# Fitting a minibinder to a hemerythrin domain-containing protein

An arginine stood at the heart of this site, its long, positively charged side chain flanked by acidic residues on one side and more arginines on the other. It belonged to our target, a hemerythrin domain-containing protein from Sinimarinibacterium flocculans, and facing it was an 88-residue helical minibinder. Nothing here was measured: every structure and every effect on binding was computed.

The target sequence: MPADDSKPQDAVDAIDLLMQDHRTVESLFEEFSATDDKRKQRRIAHRICAELHVHAQIEEKILYPEAKAEVDEATGMINEGIVEHEAIKRLVREIPKLSATDEFFEPKLKVLKEFVEHHVKEEESETFPRLRDSGLDLRDVGERLAERKRRLAARAGLD

The starting binder: GDAELQIVREAVRALLRQFAAAVAAVEHEHEHHGTDPDDDKKKIKAEYDKVNGAFAALKKKFAANPRAQKQLQVGTNEMTSLYEQFLQ

Here is the predicted structure of the unmutated complex.
């Protein structure tokens, strides 16, 4: 099957896919803040954690290694992102273990949101523009991200 | 040079697609026909070994090209992570 370079507006590139994930998580944080119903809050928090887990996995297994190999000047930004991922992943593991009435449930969601907002801002303002200006084949990377995301999301119950 | 790196990039992408397609096909067959998980694992192991061997051959062929080595290692690691995910 020939490469389909003739319709770039129909192709999902890696950055578009990842920015959509960011919008999904931001919307979920807004939904969390908009309700006092503890059962709904618990469901939303679990979904936020699953979405962040899948998102971090596809970045760490596919995007970040290729970006570091192809775009030397991105290494520092990417390494900082990996460290930020570790802090996020700790909360992603802890929050689903809490009752929604646990005194730390809401504070952990608040801190998670702040960590995610910082990480998203750095990626979208610095890392992603650098990758878009690089020689990375963002459509090919995007296809591989999308397939891995589909597989991970199925395992996490998000599809 | 640049020509070698371009050849390697295309080869890595082709090998990754080959392995991912094999995994997807086995998963599809299991979902729709209830194949034996042990047979599925043997099939993917055989494909993993085949594609890993192709990566190894490319690493040997392009041993003097450090940028090609980086790409081949990144590709190998990505394939291995997919294989590990399949086994979970």
């Amino acid at each position: 099957m020939p490469a389909d370079d003739s319709k770039p507006q129909d192709a999902v590139d890696a950055i578009d896919l990842l920015m959509q994930d960011h919008r999904t998580v931001e919307s979920l944080f807004e939904e969390f803040s908009a309700t006092d119903d503890k059962r709904k809050q618990r469901r939303i928090a679990h979904r936020i954690c699953a979405e962040l887990h899948v998102h971090a996995q596809i970045e760490e297994k596919i995007l970040y290694p290729e970006a570091k190999a192809e775009v030397d000047e991105a290494t520092g930004m990417i390494n900082e992102g990996i460290v930020e991922h570790e802090a996020i992943k700790r909360l992603v593991r802890e929050i689903p273990k809490l009752s929604a009435t646990d005194e730390f449930f809401e504070p952990k969601l608040k801190v998670l949101k702040e960590f995610v907002e910082h990480h998203v801002k750095e990626e979208e303002s610095e890392t992603f523009p650098r990758l878009r200006d690089s020689g990375l084949d963002l459509r090919d990377v995007g296809e591989r991200l999308a397939e891995r995301k589909r597989r991970l999301a199925a395992r996490a119950g998000l599809d | 040079g640049d020509a070698e790196l371009q050849i390697v990039r295309e080869a890595v992408r082709a090998l990754l697609r080959q392995f991912a397609a094999a995994v997807a096909a086995v998963e599809h067959e299991h979902e729709h026909h209830g194949t034996d998980p042990d047979d599925d694992k043997k099939k993917i192991k055989a494909e993993y070994d085949k594609v890993n061997g192709a990566f190894a051959a490319l690493k040997k062929k392009f041993a003097a090209n450090p940028r090609a080595q980086k790409q081949l290692q990144v590709g190998t690691n990505e394939m291995t992570s997919l294989y590990e995910q399949f086994l979970q």

That central arginine was the target's Arg144. The binder met the site with its first and third helices, and all the mutations we will follow fell in the third, except one at position 9 in the first. Each step began from the working design, the best binder up to that point, and was compared with it.

## 1. p.Gln71Val and p.Phe86Trp

Given p.Gln71Val and p.Phe86Trp, predicted binding dropped sharply. The binder's Gln71 had hydrogen-bonded to the target's Glu70, while its Phe86 only grazed the target's Arg151 and Arg155. Valine cannot make that hydrogen bond, and tryptophan adds bulk, but the variant had no reliable placement and neither mutation could be singled out. Both were dropped.

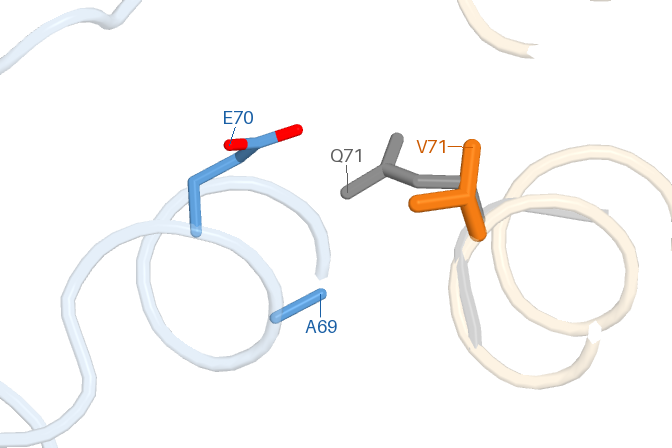
The p.Gln71Val variant laid onto the earlier pose near target Ala69 and Glu70, with the old side chain gray, the new one orange and target residues blue. These views use one predicted model apiece and draw its polar contacts as dashes; only those that persist from model to model count as bonds in the text.

## 2. p.Arg9Tyr and p.Glu78Gln

Predicted binding after p.Arg9Tyr and p.Glu78Gln was greatly reduced. The binder's Arg9 had formed a salt bridge with the target's Glu70, and its Glu78 with the target's Arg144. Both charges vanished together, and no dependable complex emerged, so the blame could not be divided. The starting design stayed.

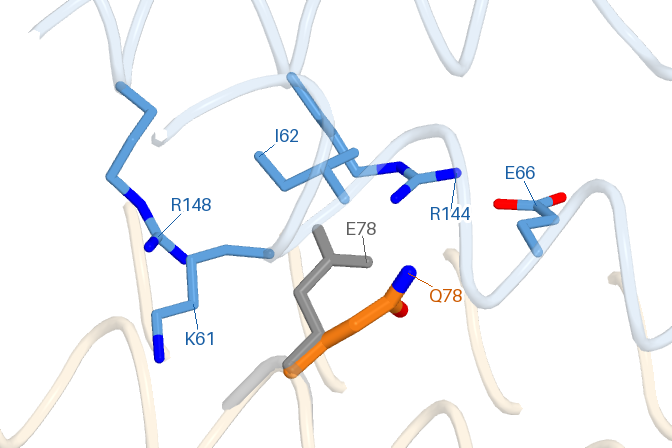
The p.Glu78Gln variant laid onto the earlier pose, with target Ile62, Glu66, Arg144 and Arg148.

## 3. p.Leu82Gly

The binder with p.Leu82Gly was a stronger predicted hit than the working design. Leucine had rested against the target's Arg148 and Arg151; glycine hardly reached them, and the binder's Val23 now met Arg151. Glycine usually costs a helix stability, so why the gain? Perhaps removing the side chain gave the arginines room, though the contacts did not settle it. Gly82 was carried forward.

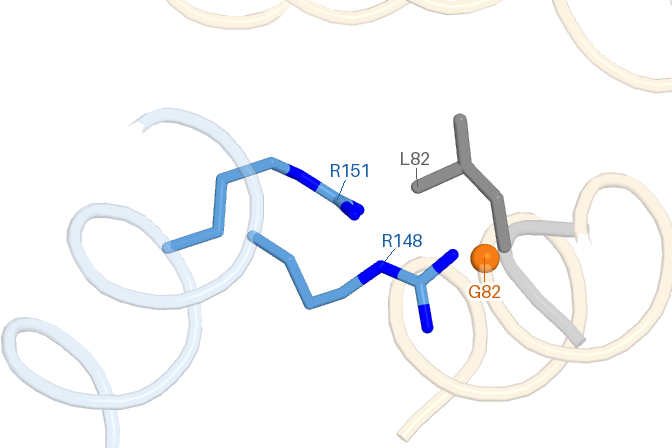
Close-up of p.Leu82Gly beside target Arg148 and Arg151.

## 4. p.Glu78Trp

In the prediction, p.Glu78Trp was a major setback. The binder's Glu78 had lain against the target's Ile62 and Arg144, pairing with the latter's charge and making a backbone hydrogen bond with Arg148. A large, neutral ring probably suited neither the space nor the charge, although no trustworthy pose was available to show it. Glutamate stayed.

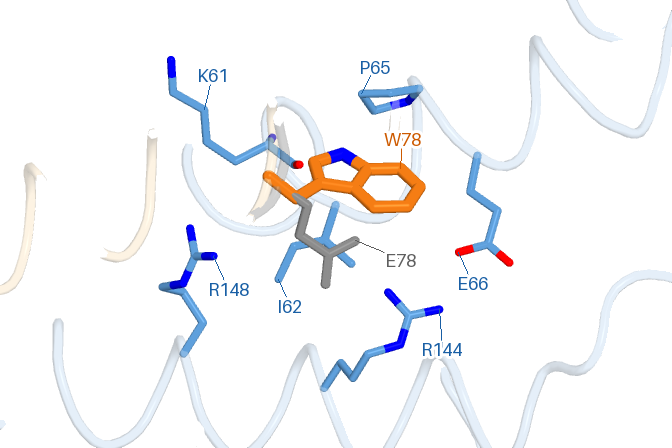
The p.Glu78Trp variant laid onto the earlier pose, with target Ile62, Pro65, Arg144 and Arg148.

## 5. p.Gln71Lys and p.Gln85Tyr

Together, p.Gln71Lys and p.Gln85Tyr greatly improved predicted affinity. At binder position 71, a hydrogen bond to the target's Glu70 gave way to salt bridges with both Glu66 and Glu70, a natural match for lysine. At position 85, tyrosine gave up glutamine's contacts with the target's Arg151, stayed against Leu152 and gained a backbone hydrogen bond with Arg155. The binder's Val23 also lost touch with Arg151. This step alone could not apportion the credit, and both mutations entered the working design.

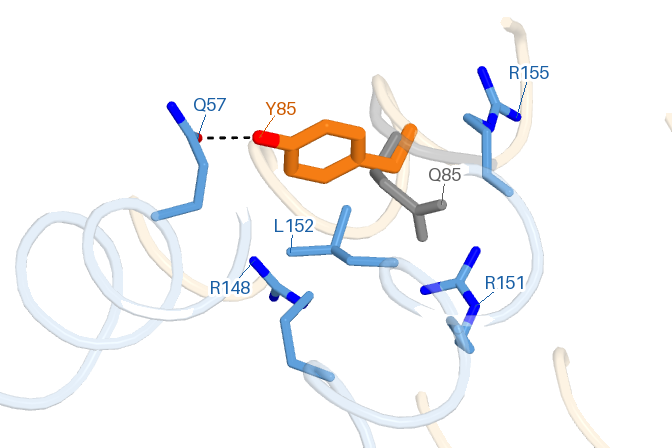
Close-up of p.Gln85Tyr among target Arg148, Arg151, Leu152 and Arg155.

## 6. p.Glu78Asp

The modelled grip of the p.Glu78Asp variant loosened dramatically. Aspartate keeps the negative charge but is one carbon shorter, so it may have been unable to lie along the target's Ile62 while engaging Arg144. With the binder's placement uncertain, that remained an inference. The mutation was discarded.

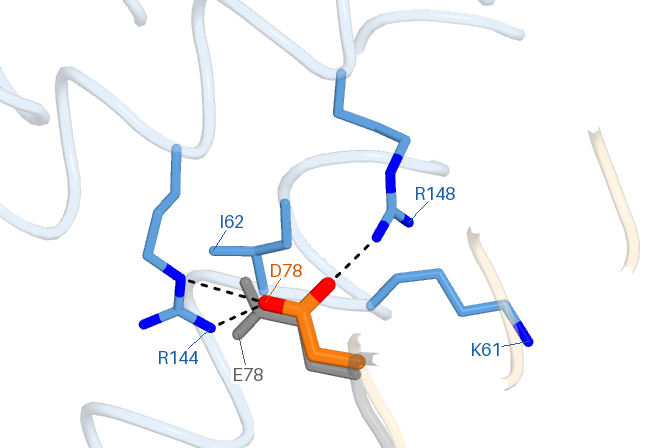
Close-up of p.Glu78Asp with target Lys61, Ile62, Arg144 and Arg148.

## 7. p.Val74Ile

With p.Val74Ile, predicted binding fell. Both side chains sat against the target's Pro65, so the extra carbon found no new partner, and the binder's Lys71 stopped packing against the target's Glu70. The larger residue may have nudged its neighbour one helical turn away. Valine was retained.

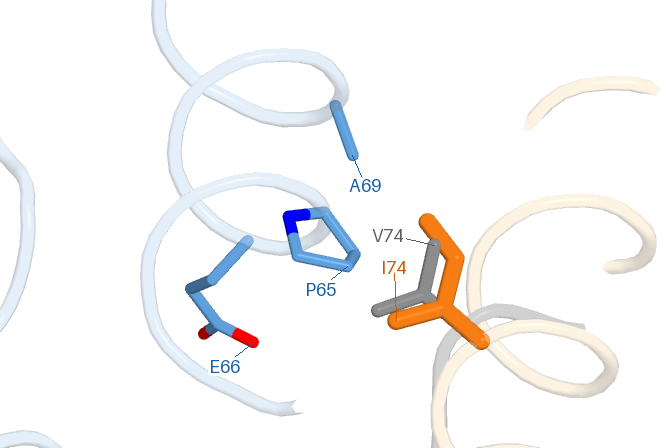
Close-up of p.Val74Ile near target Pro65, Glu66 and Ala69.

## 8. p.Tyr85Arg

Binding after p.Tyr85Arg was predicted to be much reduced. The binder's tyrosine had leaned on the target's Leu152, in a patch lined by Arg148, Arg151 and Arg155. Another positive charge was plausibly repelled there, though the variant yielded no credible pose. The working design was unchanged.

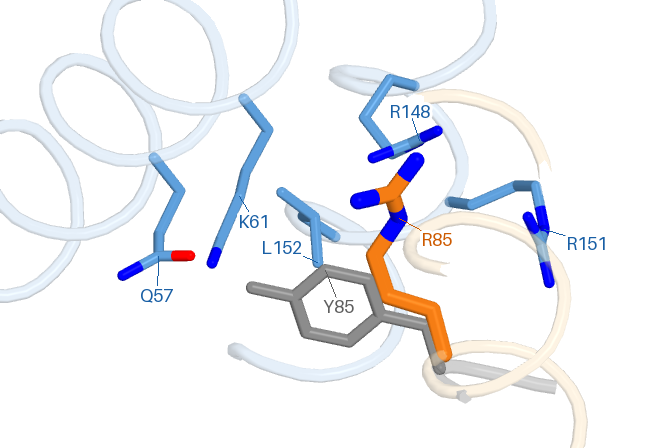
The p.Tyr85Arg variant laid onto the earlier pose, with target Lys61, Arg148, Arg151 and Leu152.

## 9. p.Tyr85Leu

With p.Tyr85Leu, the binder became a stronger predicted hit. Leucine preserved the contact with the target's Leu152 and the backbone hydrogen bond with Arg155, and it also nestled against Arg151 and Arg155. An arginine has a greasy stem beneath its charged tip, and a compact hydrophobic residue apparently fitted those stems better than the ring had. Leu85 was adopted.

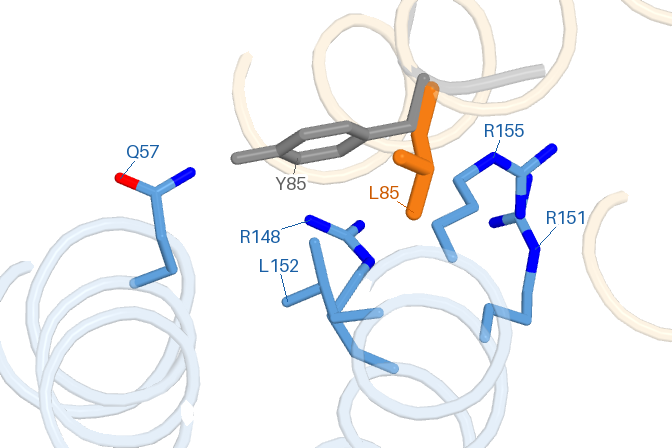
Close-up of p.Tyr85Leu among target Arg151, Leu152 and Arg155.

## 10. p.Glu78Asp and p.Phe86Gln

The pair p.Glu78Asp and p.Phe86Gln amounted to a large predicted setback. The binder's Asp78 formed salt bridges with the target's Arg144 and Arg148, but lost the packing against Ile62 and Arg144. Elsewhere, the binder's Val74 gained contact with the target's Glu66, while its Arg17 lost a salt bridge to Asp140. Position 86 stayed peripheral with either side chain. Since aspartate alone had fared badly in step 6, it was the likelier cause, suggesting that charge pairing could not replace fit. Neither mutation was kept.

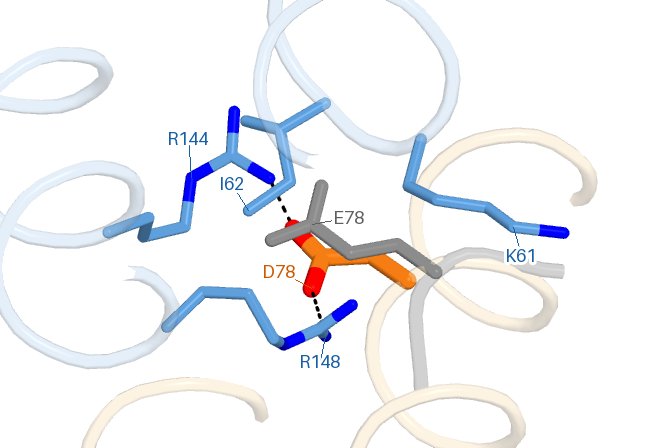
Close-up of p.Glu78Asp with target Ile62, Arg144 and Arg148.

## 11. p.Lys71Gln

The reversion p.Lys71Gln weakened predicted affinity. Glutamine still lay against the target's Glu70, but offered a hydrogen bond where lysine had bridged Glu66 and Glu70. This isolated one mutation from step 5, and indicated that the positive charge contributed in its own right. Lysine remained.

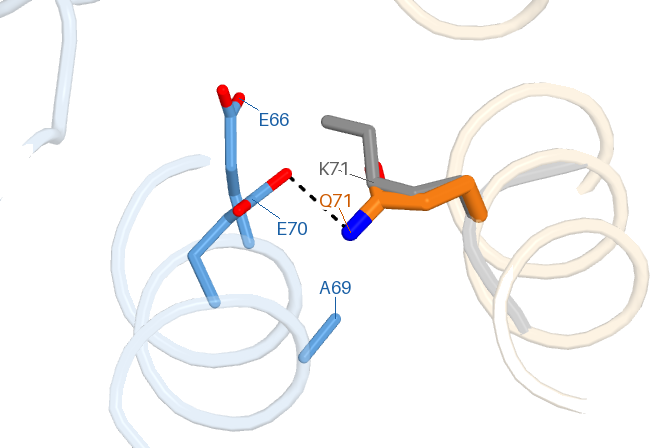
Close-up of p.Lys71Gln with target Glu66, Ala69 and Glu70.

## 12. p.Glu78Gln

The computed grip of the p.Glu78Gln variant loosened severely. Glutamine kept the contact with the target's Ile62 and replaced an awkward like-charge approach to Glu66 with a hydrogen bond. However, it only hydrogen-bonded to Arg144, losing the salt bridge and the packing there. The binder's Lys71 now sat near that arginine's positive charge and no longer packed against the target's Glu70, and the bridge from binder Arg17 to target Asp140 disappeared. A new backbone hydrogen bond between binder Gln88 and target Arg155 did not compensate. Length without charge seemed insufficient, and glutamate stayed.

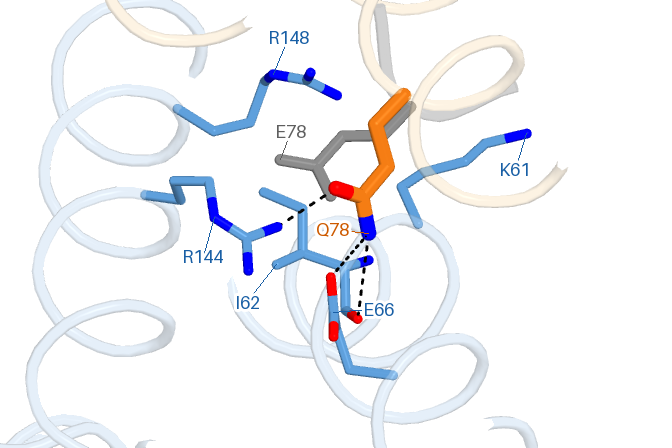
Close-up of p.Glu78Gln with target Ile62, Glu66, Arg144 and Arg148.

## 13. p.Lys70Tyr

Given p.Lys70Tyr, predicted binding declined. The binder's Lys70 had touched the target's Ala69 and hydrogen-bonded to the backbone of Lys68. Tyrosine kept only the Ala69 contact. The lost bond probably mattered more than the backbone hydrogen bond that appeared between binder Gln88 and target Arg155. The mutation was set aside.

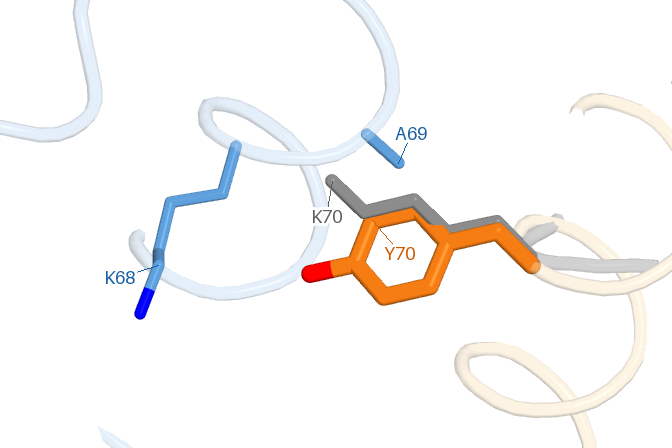
Close-up of p.Lys70Tyr beside target Lys68 and Ala69.

## 14. p.Glu78Lys

Predicted binding after p.Glu78Lys was drastically reduced, and the binder could not be placed with confidence. Reversing the charge removed the partner of the target's Arg144 and presumably brought repulsion from it and Arg148. Any attraction to the target's nearby Glu66 was apparently too little. Glu78 was kept.

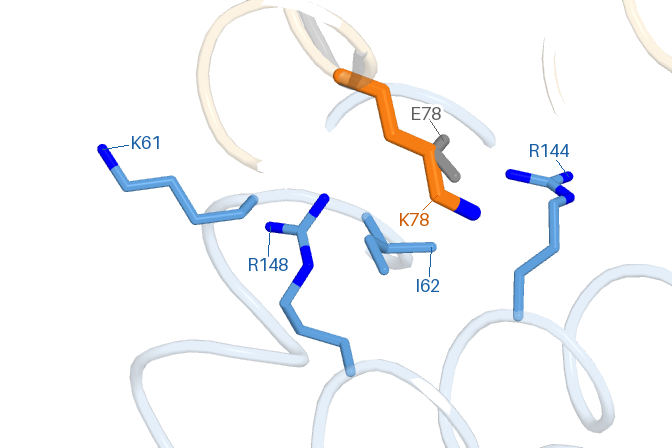
The p.Glu78Lys variant laid onto the earlier pose, with target Lys61, Ile62, Arg144 and Arg148.

## 15. p.Leu85Gln

The binder with p.Leu85Gln was a weaker predicted hit than the working design. Glutamine hydrogen-bonded to the target's Arg151, and the binder's Phe86 gained a backbone hydrogen bond with Arg155, but position 85 no longer packed against Arg155. Hydrophobic cover seemed worth more here than added polar bonds, and leucine stayed.

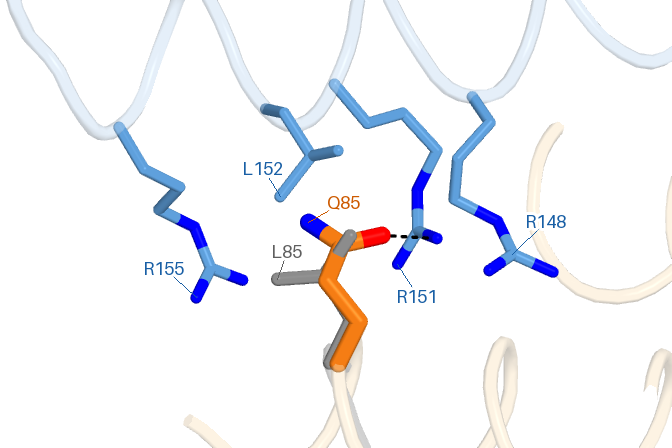
Close-up of p.Leu85Gln among target Arg151, Leu152 and Arg155.

## What this target wanted

The best design came from step 9 and carried p.Gln71Lys, p.Leu82Gly and p.Gln85Leu relative to the start. It had a confidently modelled interface and far better predicted binding.

Its sequence: GDAELQIVREAVRALLRQFAAAVAAVEHEHEHHGTDPDDDKKKIKAEYDKVNGAFAALKKKFAANPRAQKKLQVGTNEMTSGYELFLQ

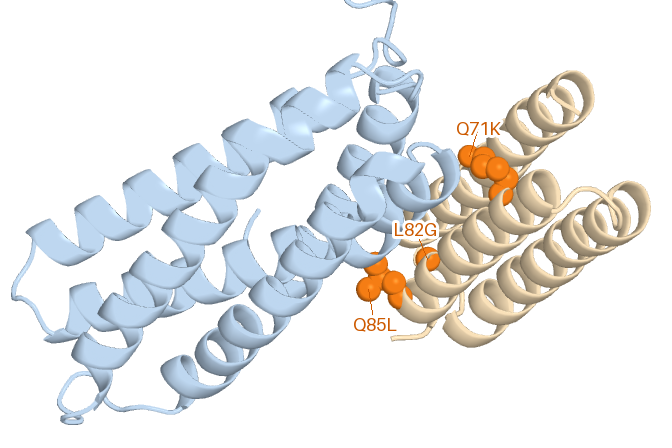
The whole final complex, with the target pale blue, the binder pale orange and side chains that differ from the start as orange spheres.

Above all, the predictions favored glutamate at binder position 78, long enough to reach the target's Ile62 and charged to pair with Arg144. Shortening, neutralizing, enlarging or reversing it was heavily penalized.

Toward the acidic side, they favored Lys71 facing the target's Glu66 and Glu70, Lys70 reaching the backbone of Lys68, and valine over isoleucine at position 74 against Pro65. Toward the arginine-rich side, they favored glycine over leucine at position 82, and Leu85 against the target's Leu152 and the neighbouring arginine stems.

The binder's first helix completed the modelled interface, with Arg9, Arg13 and Arg17 pairing with target acids, Leu16 resting on Arg144, and Glu27 pairing with Arg150 and Arg151. None of these was tested alone.

The predictions argued against extra bulk at positions 74 and 82, a positive charge at 78 or 85, and trading a snug fit for additional polar contacts.